Researcher: The target is immunoglobulin domain-containing protein oig-1 from Caenorhabditis elegans: KSSHIEDLDFTDHTNGSPKISRSSYFKQDFRLGYKLKLFCESSGNPRPQIVWYHRGVEVNPDHNRTIRFSIHGDTVSSHLEVDPTSIGDKGEYECVATNLKGSRVKKFLTDYQY

The starting nanobody, numbered sequentially along its chain, is: EVQLLESGGGLVQPGGSLRLSCAASGFLSRFDALSWVRQAPGKGPEWVSGIIVITGQKYYAASVKGRFTISRDNSKNTLYLQMNSLRAEDTAVYYCARKRLDDPDARYDPRGQGTLVTVSS

In silico complex, binder last:
Amino acid sequence: KSSHIEDLDFTDHTNGSPKISRSSYFKQDFRLGYKLKLFCESSGNPRPQIVWYHRGVEVNPDHNRTIRFSIHGDTVSSHLEVDPTSIGDKGEYECVATNLKGSRVKKFLTDYQY
Amino acid sequence: EVQLLESGGGLVQPGGSLRLSCAASGFLSRFDALSWVRQAPGKGPEWVSGIIVITGQKYYAASVKGRFTISRDNSKNTLYLQMNSLRAEDTAVYYCARKRLDDPDARYDPRGQGTLVTVSS
Repeated sequence: KSSHIEDLDFTDHTNGSPKISRSSYFKQDFRLGYKLKLFCESSGNPRPQIVWYHRGVEVNPDHNRTIRFSIHGDTVSSHLEVDPTSIGDKGEYECVATNLKGSRVKKFLTDYQY
Repeated sequence: EVQLLESGGGLVQPGGSLRLSCAASGFLSRFDALSWVRQAPGKGPEWVSGIIVITGQKYYAASVKGRFTISRDNSKNTLYLQMNSLRAEDTAVYYCARKRLDDPDARYDPRGQGTLVTVSS
């Protein structure tokens, strides 16, 4: 074990980094004009925060998109709802769970049905 | 590659305040965490405070919580540590460091010479 500062890990990132404990399945199709619902649940210490992305762009709430979260102990659950959906809502979504010790990504692929 | 340079250290009386700066060069990603680490004379390094680049979530060691505030100015790519109510035990060389959160093998990598803070009567 080195005593040099550049060789030390100042936090124990192997204990408490985020894990995805539950989520929507990878493939999540929607009917145009109806709802798309995705969820992602992560645990960690410190408790993680979840950020959603769609096609590489952070999802922000608006009239048609809501993000709701709930907290239980070391666990956060986040639900993304798009309602009503349009053609542009298809494609890749990600939930990214992050705390100081690490980051974990869960991906989803959506497409529409008539 | 990201390079980090510390400044703002000095001599201050107990109860006083000091603001440290850390200038970052290079691009920071959504998976970066930035931290302040300090090393007192004759002691091992101690993690002080950290901030998650994408979320802005801040974290503090118990020994500094309520007295120190970490912050970041995205427009200047600069990390700050506002230190209030300073105590003699805060005397140390302070370093800033980066860690990639998406790499389980990544470690904080302090690369500068640090900035010395001395708290003394």

Modeller: All structures and binding effects here are model predictions, not experimental findings.

Researcher: Would I54L with D105N be a gain or a loss for binding?

Modeller: A predicted gain, and this variant becomes the working design. In CDR2, I54 only grazes target Y53, whereas leucine lies against target V51, Y53 and V96, a hydrophobic patch on the strands. Its branch sits farther from the backbone, which may improve the fit. CDR3 position 105 has no lasting contact before or after, so leucine is the likelier contributor, though the pairing leaves that open.

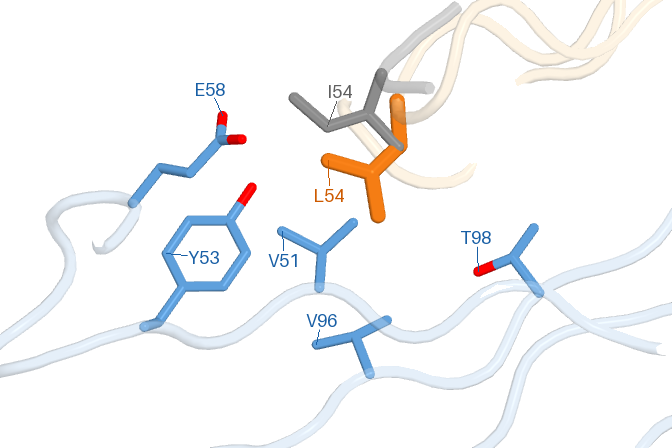
I54L near target V51, Y53 and V96, with the old side chain gray, the new one orange and target residues blue. The close-ups each come from a single predicted structure, whose polar contacts are dashed; the discussion ignores those that don't recur across predictions.

Researcher: Which direction does affinity move with F31Q and K99T?

Modeller: Downward, in the prediction, so both are dropped. F31 in CDR1 rests against target S103 and V105. Glutamine hydrogen-bonds to S103 but loses V105, perhaps a poor trade for nonpolar contact. In CDR3, K99 skims target H13 and K101, while threonine skims T11 instead. Either mutation could contribute.

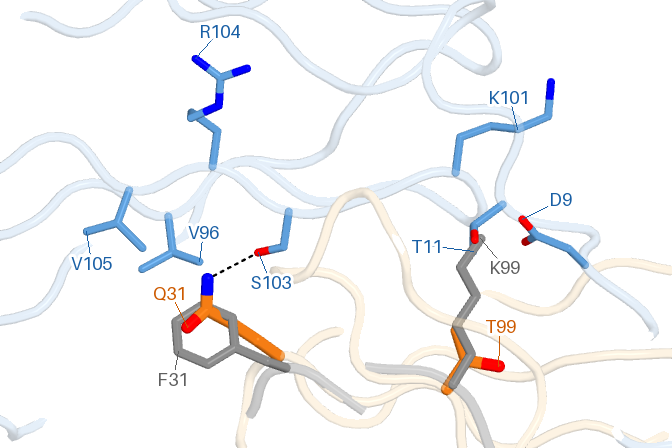
F31Q and K99T with target T11, K101, S103 and V105.

Researcher: What happens to binding when the nanobody carries T55N and L101N?

Modeller: It is predicted to deteriorate sharply, and the working design stays. In CDR2, residue 55 trades packing against target Q49 for a hydrogen bond. In CDR3, N101 keeps leucine's contacts with target G102 and S103 and adds hydrogen bonds to the backbone of N99 and G102. Elsewhere, binder R30, V37 and L54 lose target Y53, F10 and V51, respectively. The new bonds may not repay the lost packing and the cost of stripping water from the amides.

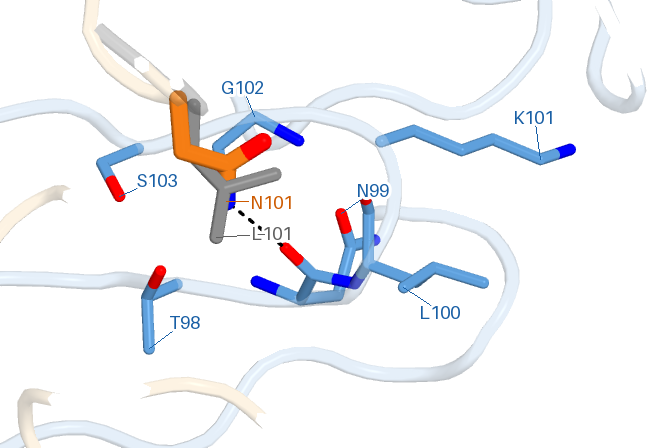
L101N beside target N99, G102 and S103.

Researcher: Pick the word for binding with F31Y and R107K: stronger or weaker?

Modeller: Weaker, as modelled, so neither is kept. Tyrosine still meets target S103 and V105, and lysine in CDR3 meets target D9 as arginine does, so the local contacts don't explain it. Farther off, binder W47 moves from target F10 to T11, and binder Q57 loses its hydrogen bond to Q49.

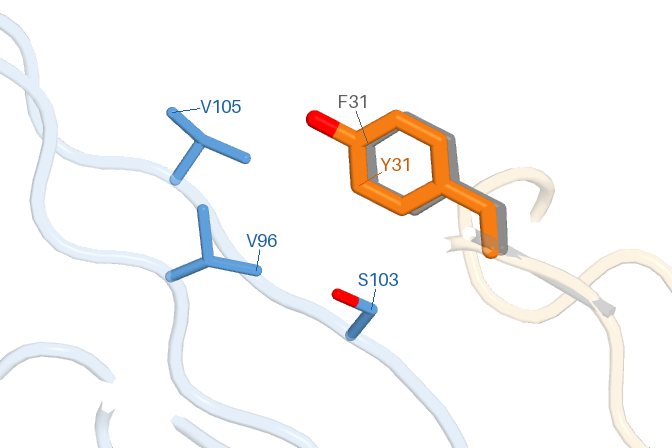
F31Y with target V96, S103 and V105.

Researcher: Do R107F and Y108I weaken or strengthen the grip?

Modeller: They weaken the predicted grip and are set aside. Residue 107 leaves target D9 for T11, giving up a positive charge beside an acidic loop. Its CDR3 neighbour Y108 only brushes target L8 and L100, while isoleucine settles against F10 and T11. The whole binder shifts, with framework V37 losing target F10 and P45 losing L8, so the cost may be spread across the interface.

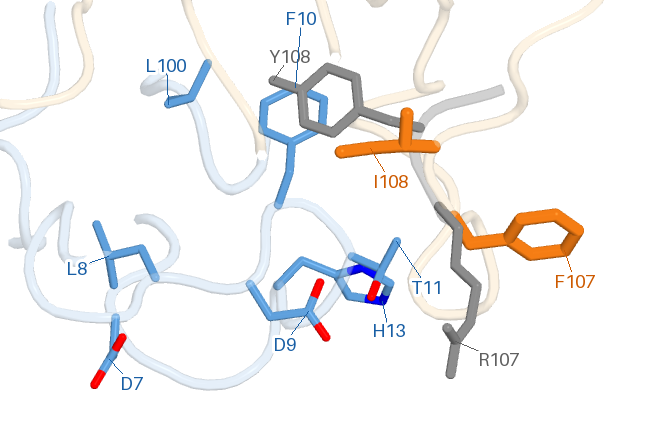
R107F and Y108I among target L8, D9, F10, T11 and L100.

Researcher: Is R107K alone a gain or a loss?

Modeller: Neither, by the prediction, so arginine stays. Both side chains are positive and lie against target D9. This suggests that F31Y accounts for the earlier paired loss, perhaps because its hydroxyl is poorly accommodated.

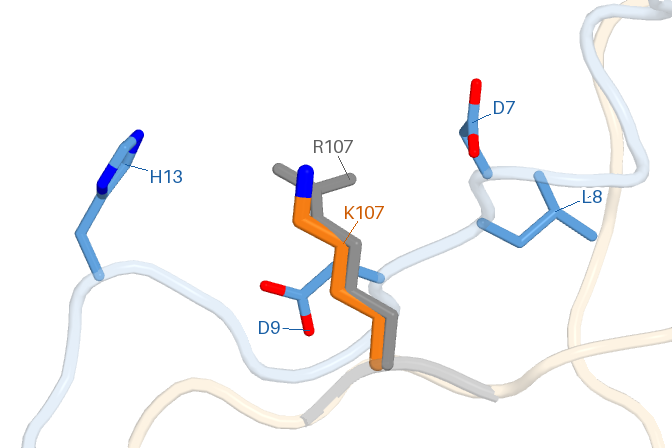
R107K near target D7, L8, D9 and H13.

Researcher: Which way does affinity move with Q57K?

Modeller: Computed affinity stays about where it is, and glutamine remains. This CDR2 residue loses its hydrogen bond to target Q49, but lysine still leans on that side chain. The bond therefore looks dispensable.

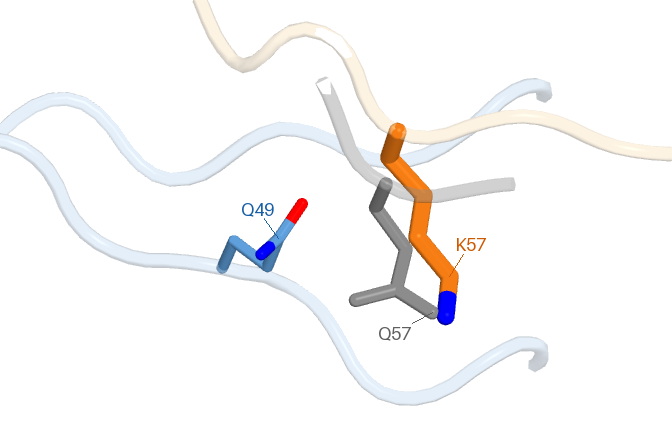
Q57K beside target Q49.

Researcher: What happens to binding with I52V and K99R?

Modeller: It is expected to improve, and both join the working design. In CDR2, the smaller valine keeps isoleucine's contacts with target T98, N99 and L100. Where lysine hardly reaches target H13 and K101, arginine lies against H13 and hydrogen-bonds to it and to the K101 backbone. Its broad guanidinium group plausibly bridges these loops, although neither mutation is isolated.

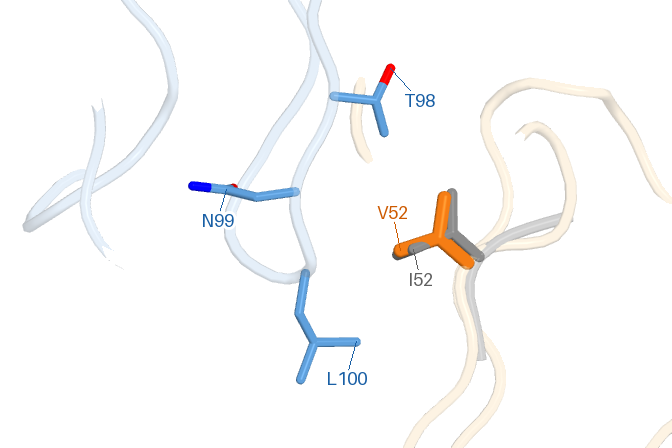
I52V with target T98, N99 and L100.

Researcher: Stronger or weaker with A33W?

Modeller: Predicted binding is weaker, so alanine stays. In CDR1, A33 is at the edge of contact with target L100. Tryptophan reaches it, but binder W47 and V52 both lose L100, and V52 also loses target T98. The large ring seems to displace useful neighbours.

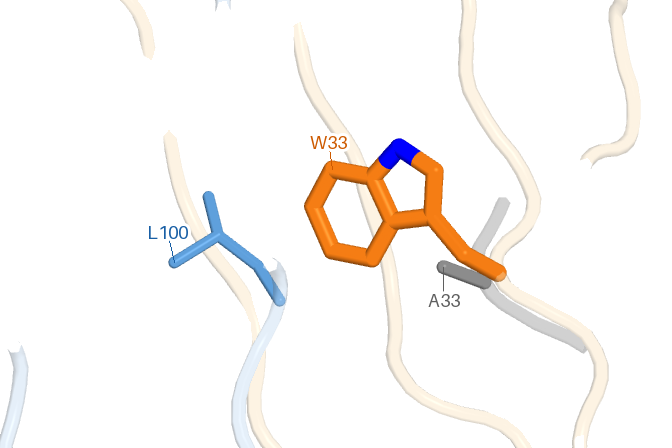
A33W beside target L100.

Researcher: Does V52T weaken or strengthen the grip?

Modeller: It strengthens the modelled grip slightly and is carried forward. Threonine, similar in shape to valine, keeps target T98 and L100 but not N99. Binder T55 gains a hydrogen bond to target Q49, and binder P110 meets I5 and E6. The new hydroxyl shows no hydrogen bond to the target, so the small benefit may be indirect.

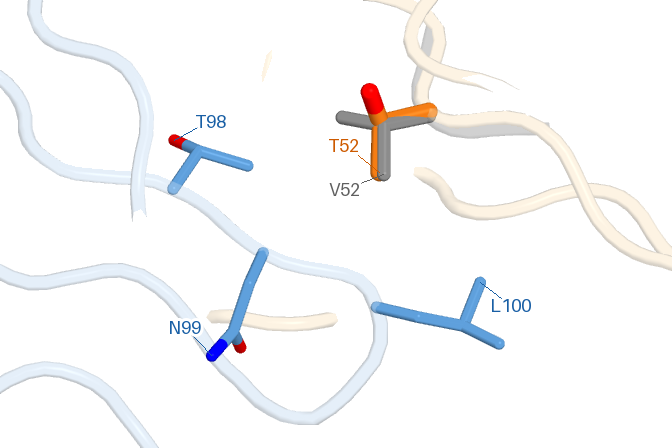
V52T with target T98, N99 and L100.

Researcher: Would R107K with Y108F be a gain or a loss?

Modeller: Neither one, as computed, so the working design is unchanged. Both original residues have only glancing contacts. Lysine now rests on target E6, and phenylalanine on L8 and F10. However, binder R99 loses its packing with target H13, and P110 loses I5 and E6, which may cancel the gains.

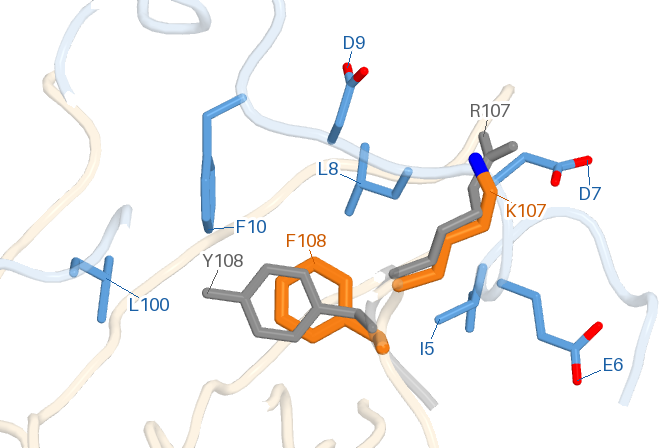
R107K and Y108F near target I5, E6, L8 and F10.

Researcher: Where does affinity go with A33L and Y108F?

Modeller: Essentially nowhere in the prediction, and neither is adopted. Leucine reaches target F10, and F108 again meets L8 and F10. Meanwhile binder T52 loses target L100, and R99 loses its bond to the K101 backbone. New hydrophobic contact again seems to come at the expense of existing interactions.

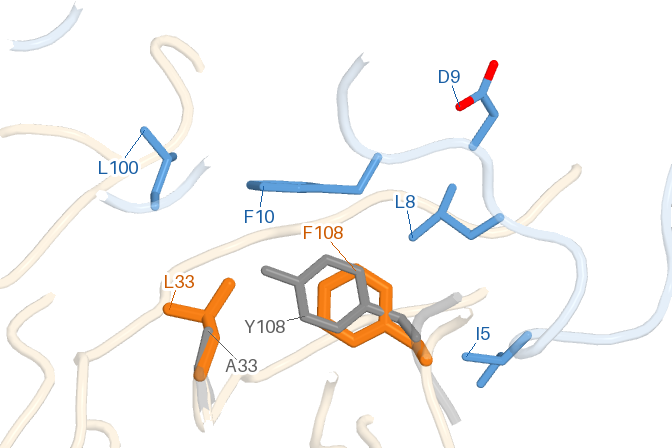
A33L and Y108F with target L8, F10 and L100.

Researcher: What happens when A33L is paired with R107K?

Modeller: Binding is predicted to stay level, so this pair is left out too. Leucine now touches target L100, while K107 merely brushes L8. Binder T52 loses target T98 and L100, and R99 again loses its K101 backbone bond. Enlarging residue 33 appears to compete with residue 52, though leucine is tolerated in these pairs.

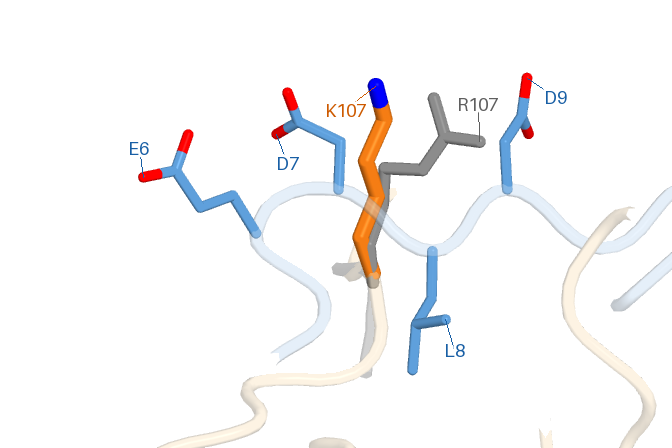
R107K beside target E6, D7, L8 and D9.

Researcher: Stronger or weaker with L54F and R99H?

Modeller: Far weaker, by the prediction, and both are rejected. The variant has no reliable placement on the target, so its contacts can't be read. Phenylalanine may be too bulky where leucine fits target V51, Y53 and V96, and histidine may be too short to reach the target's L100 and K101 backbone as arginine does.

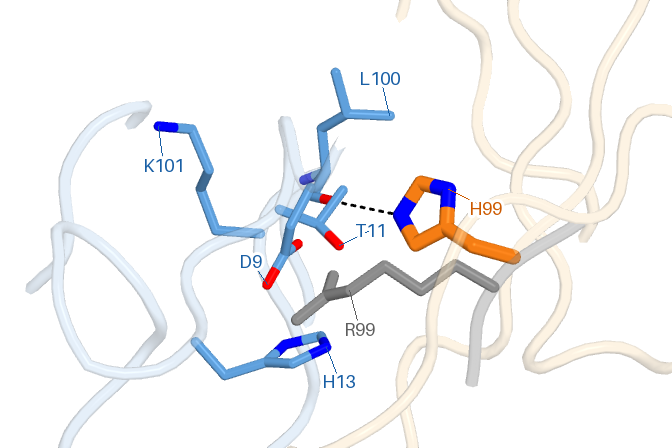
R99H with target H13, L100 and K101.

Researcher: Do T52L and L54Y weaken or strengthen the grip?

Modeller: They greatly weaken the expected grip and are not kept. Again, no trustworthy bound arrangement emerges. Both mutations enlarge CDR2 side chains that already touch the target, at T98 and L100 and at the V51 patch. Crowding is plausible, but I can't assign it to either one.

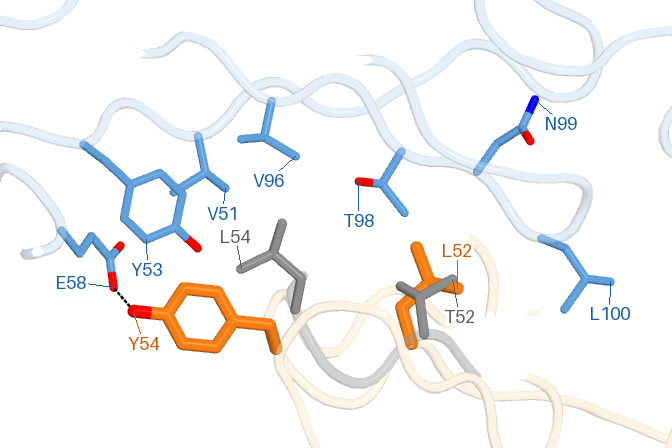
T52L and L54Y with target V51, Y53, V96, T98 and L100.

Researcher: Which design is best overall?

Modeller: The one carrying I52T, I54L, K99R and D105N. Its predicted binding is far better than the starting nanobody's, with moderate confidence in the interface. Its sequence is: EVQLLESGGGLVQPGGSLRLSCAASGFLSRFDALSWVRQAPGKGPEWVSGITVLTGQKYYAASVKGRFTISRDNSKNTLYLQMNSLRAEDTAVYYCARRRLDDPNARYDPRGQGTLVTVSS

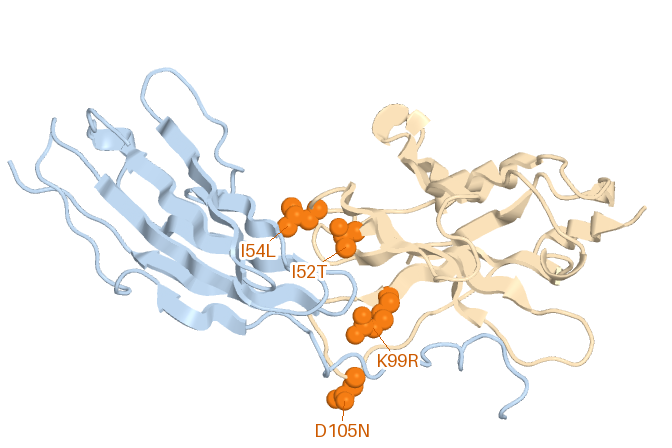
The final complex, with the target pale blue, the binder pale orange and the side chains of I52T, I54L, K99R and D105N as orange spheres.

Researcher: What does this target want from a binder?

Modeller: The predictions favor modest side chains in CDR2: leucine at 54 against target V51, Y53 and V96, and a small branched residue at 52, preferably threonine, against T98 and L100. They favor a long hydrogen-bond donor, arginine, at binder 99, between target H13 and the backbone of L100 and K101.

They also favor keeping nonpolar binder F31 against target S103 and V105, and binder L101 against G102, with its backbone bonded to S103. Around these, binder R30 forms a salt bridge with target E94, T55 and Q57 hydrogen-bond to Q49, and framework V37, P45 and W47 cover target L8, F10 and L100. Lysine is tolerated at binder 57 and 107.

They argue against tryptophan at binder 33 and, less certainly because the mutations come in pairs, aromatic rings at 54, polar groups at 31 or 101, and shorter residues at 99. Added contacts tend to bring no predicted benefit when neighbouring residues lose theirs.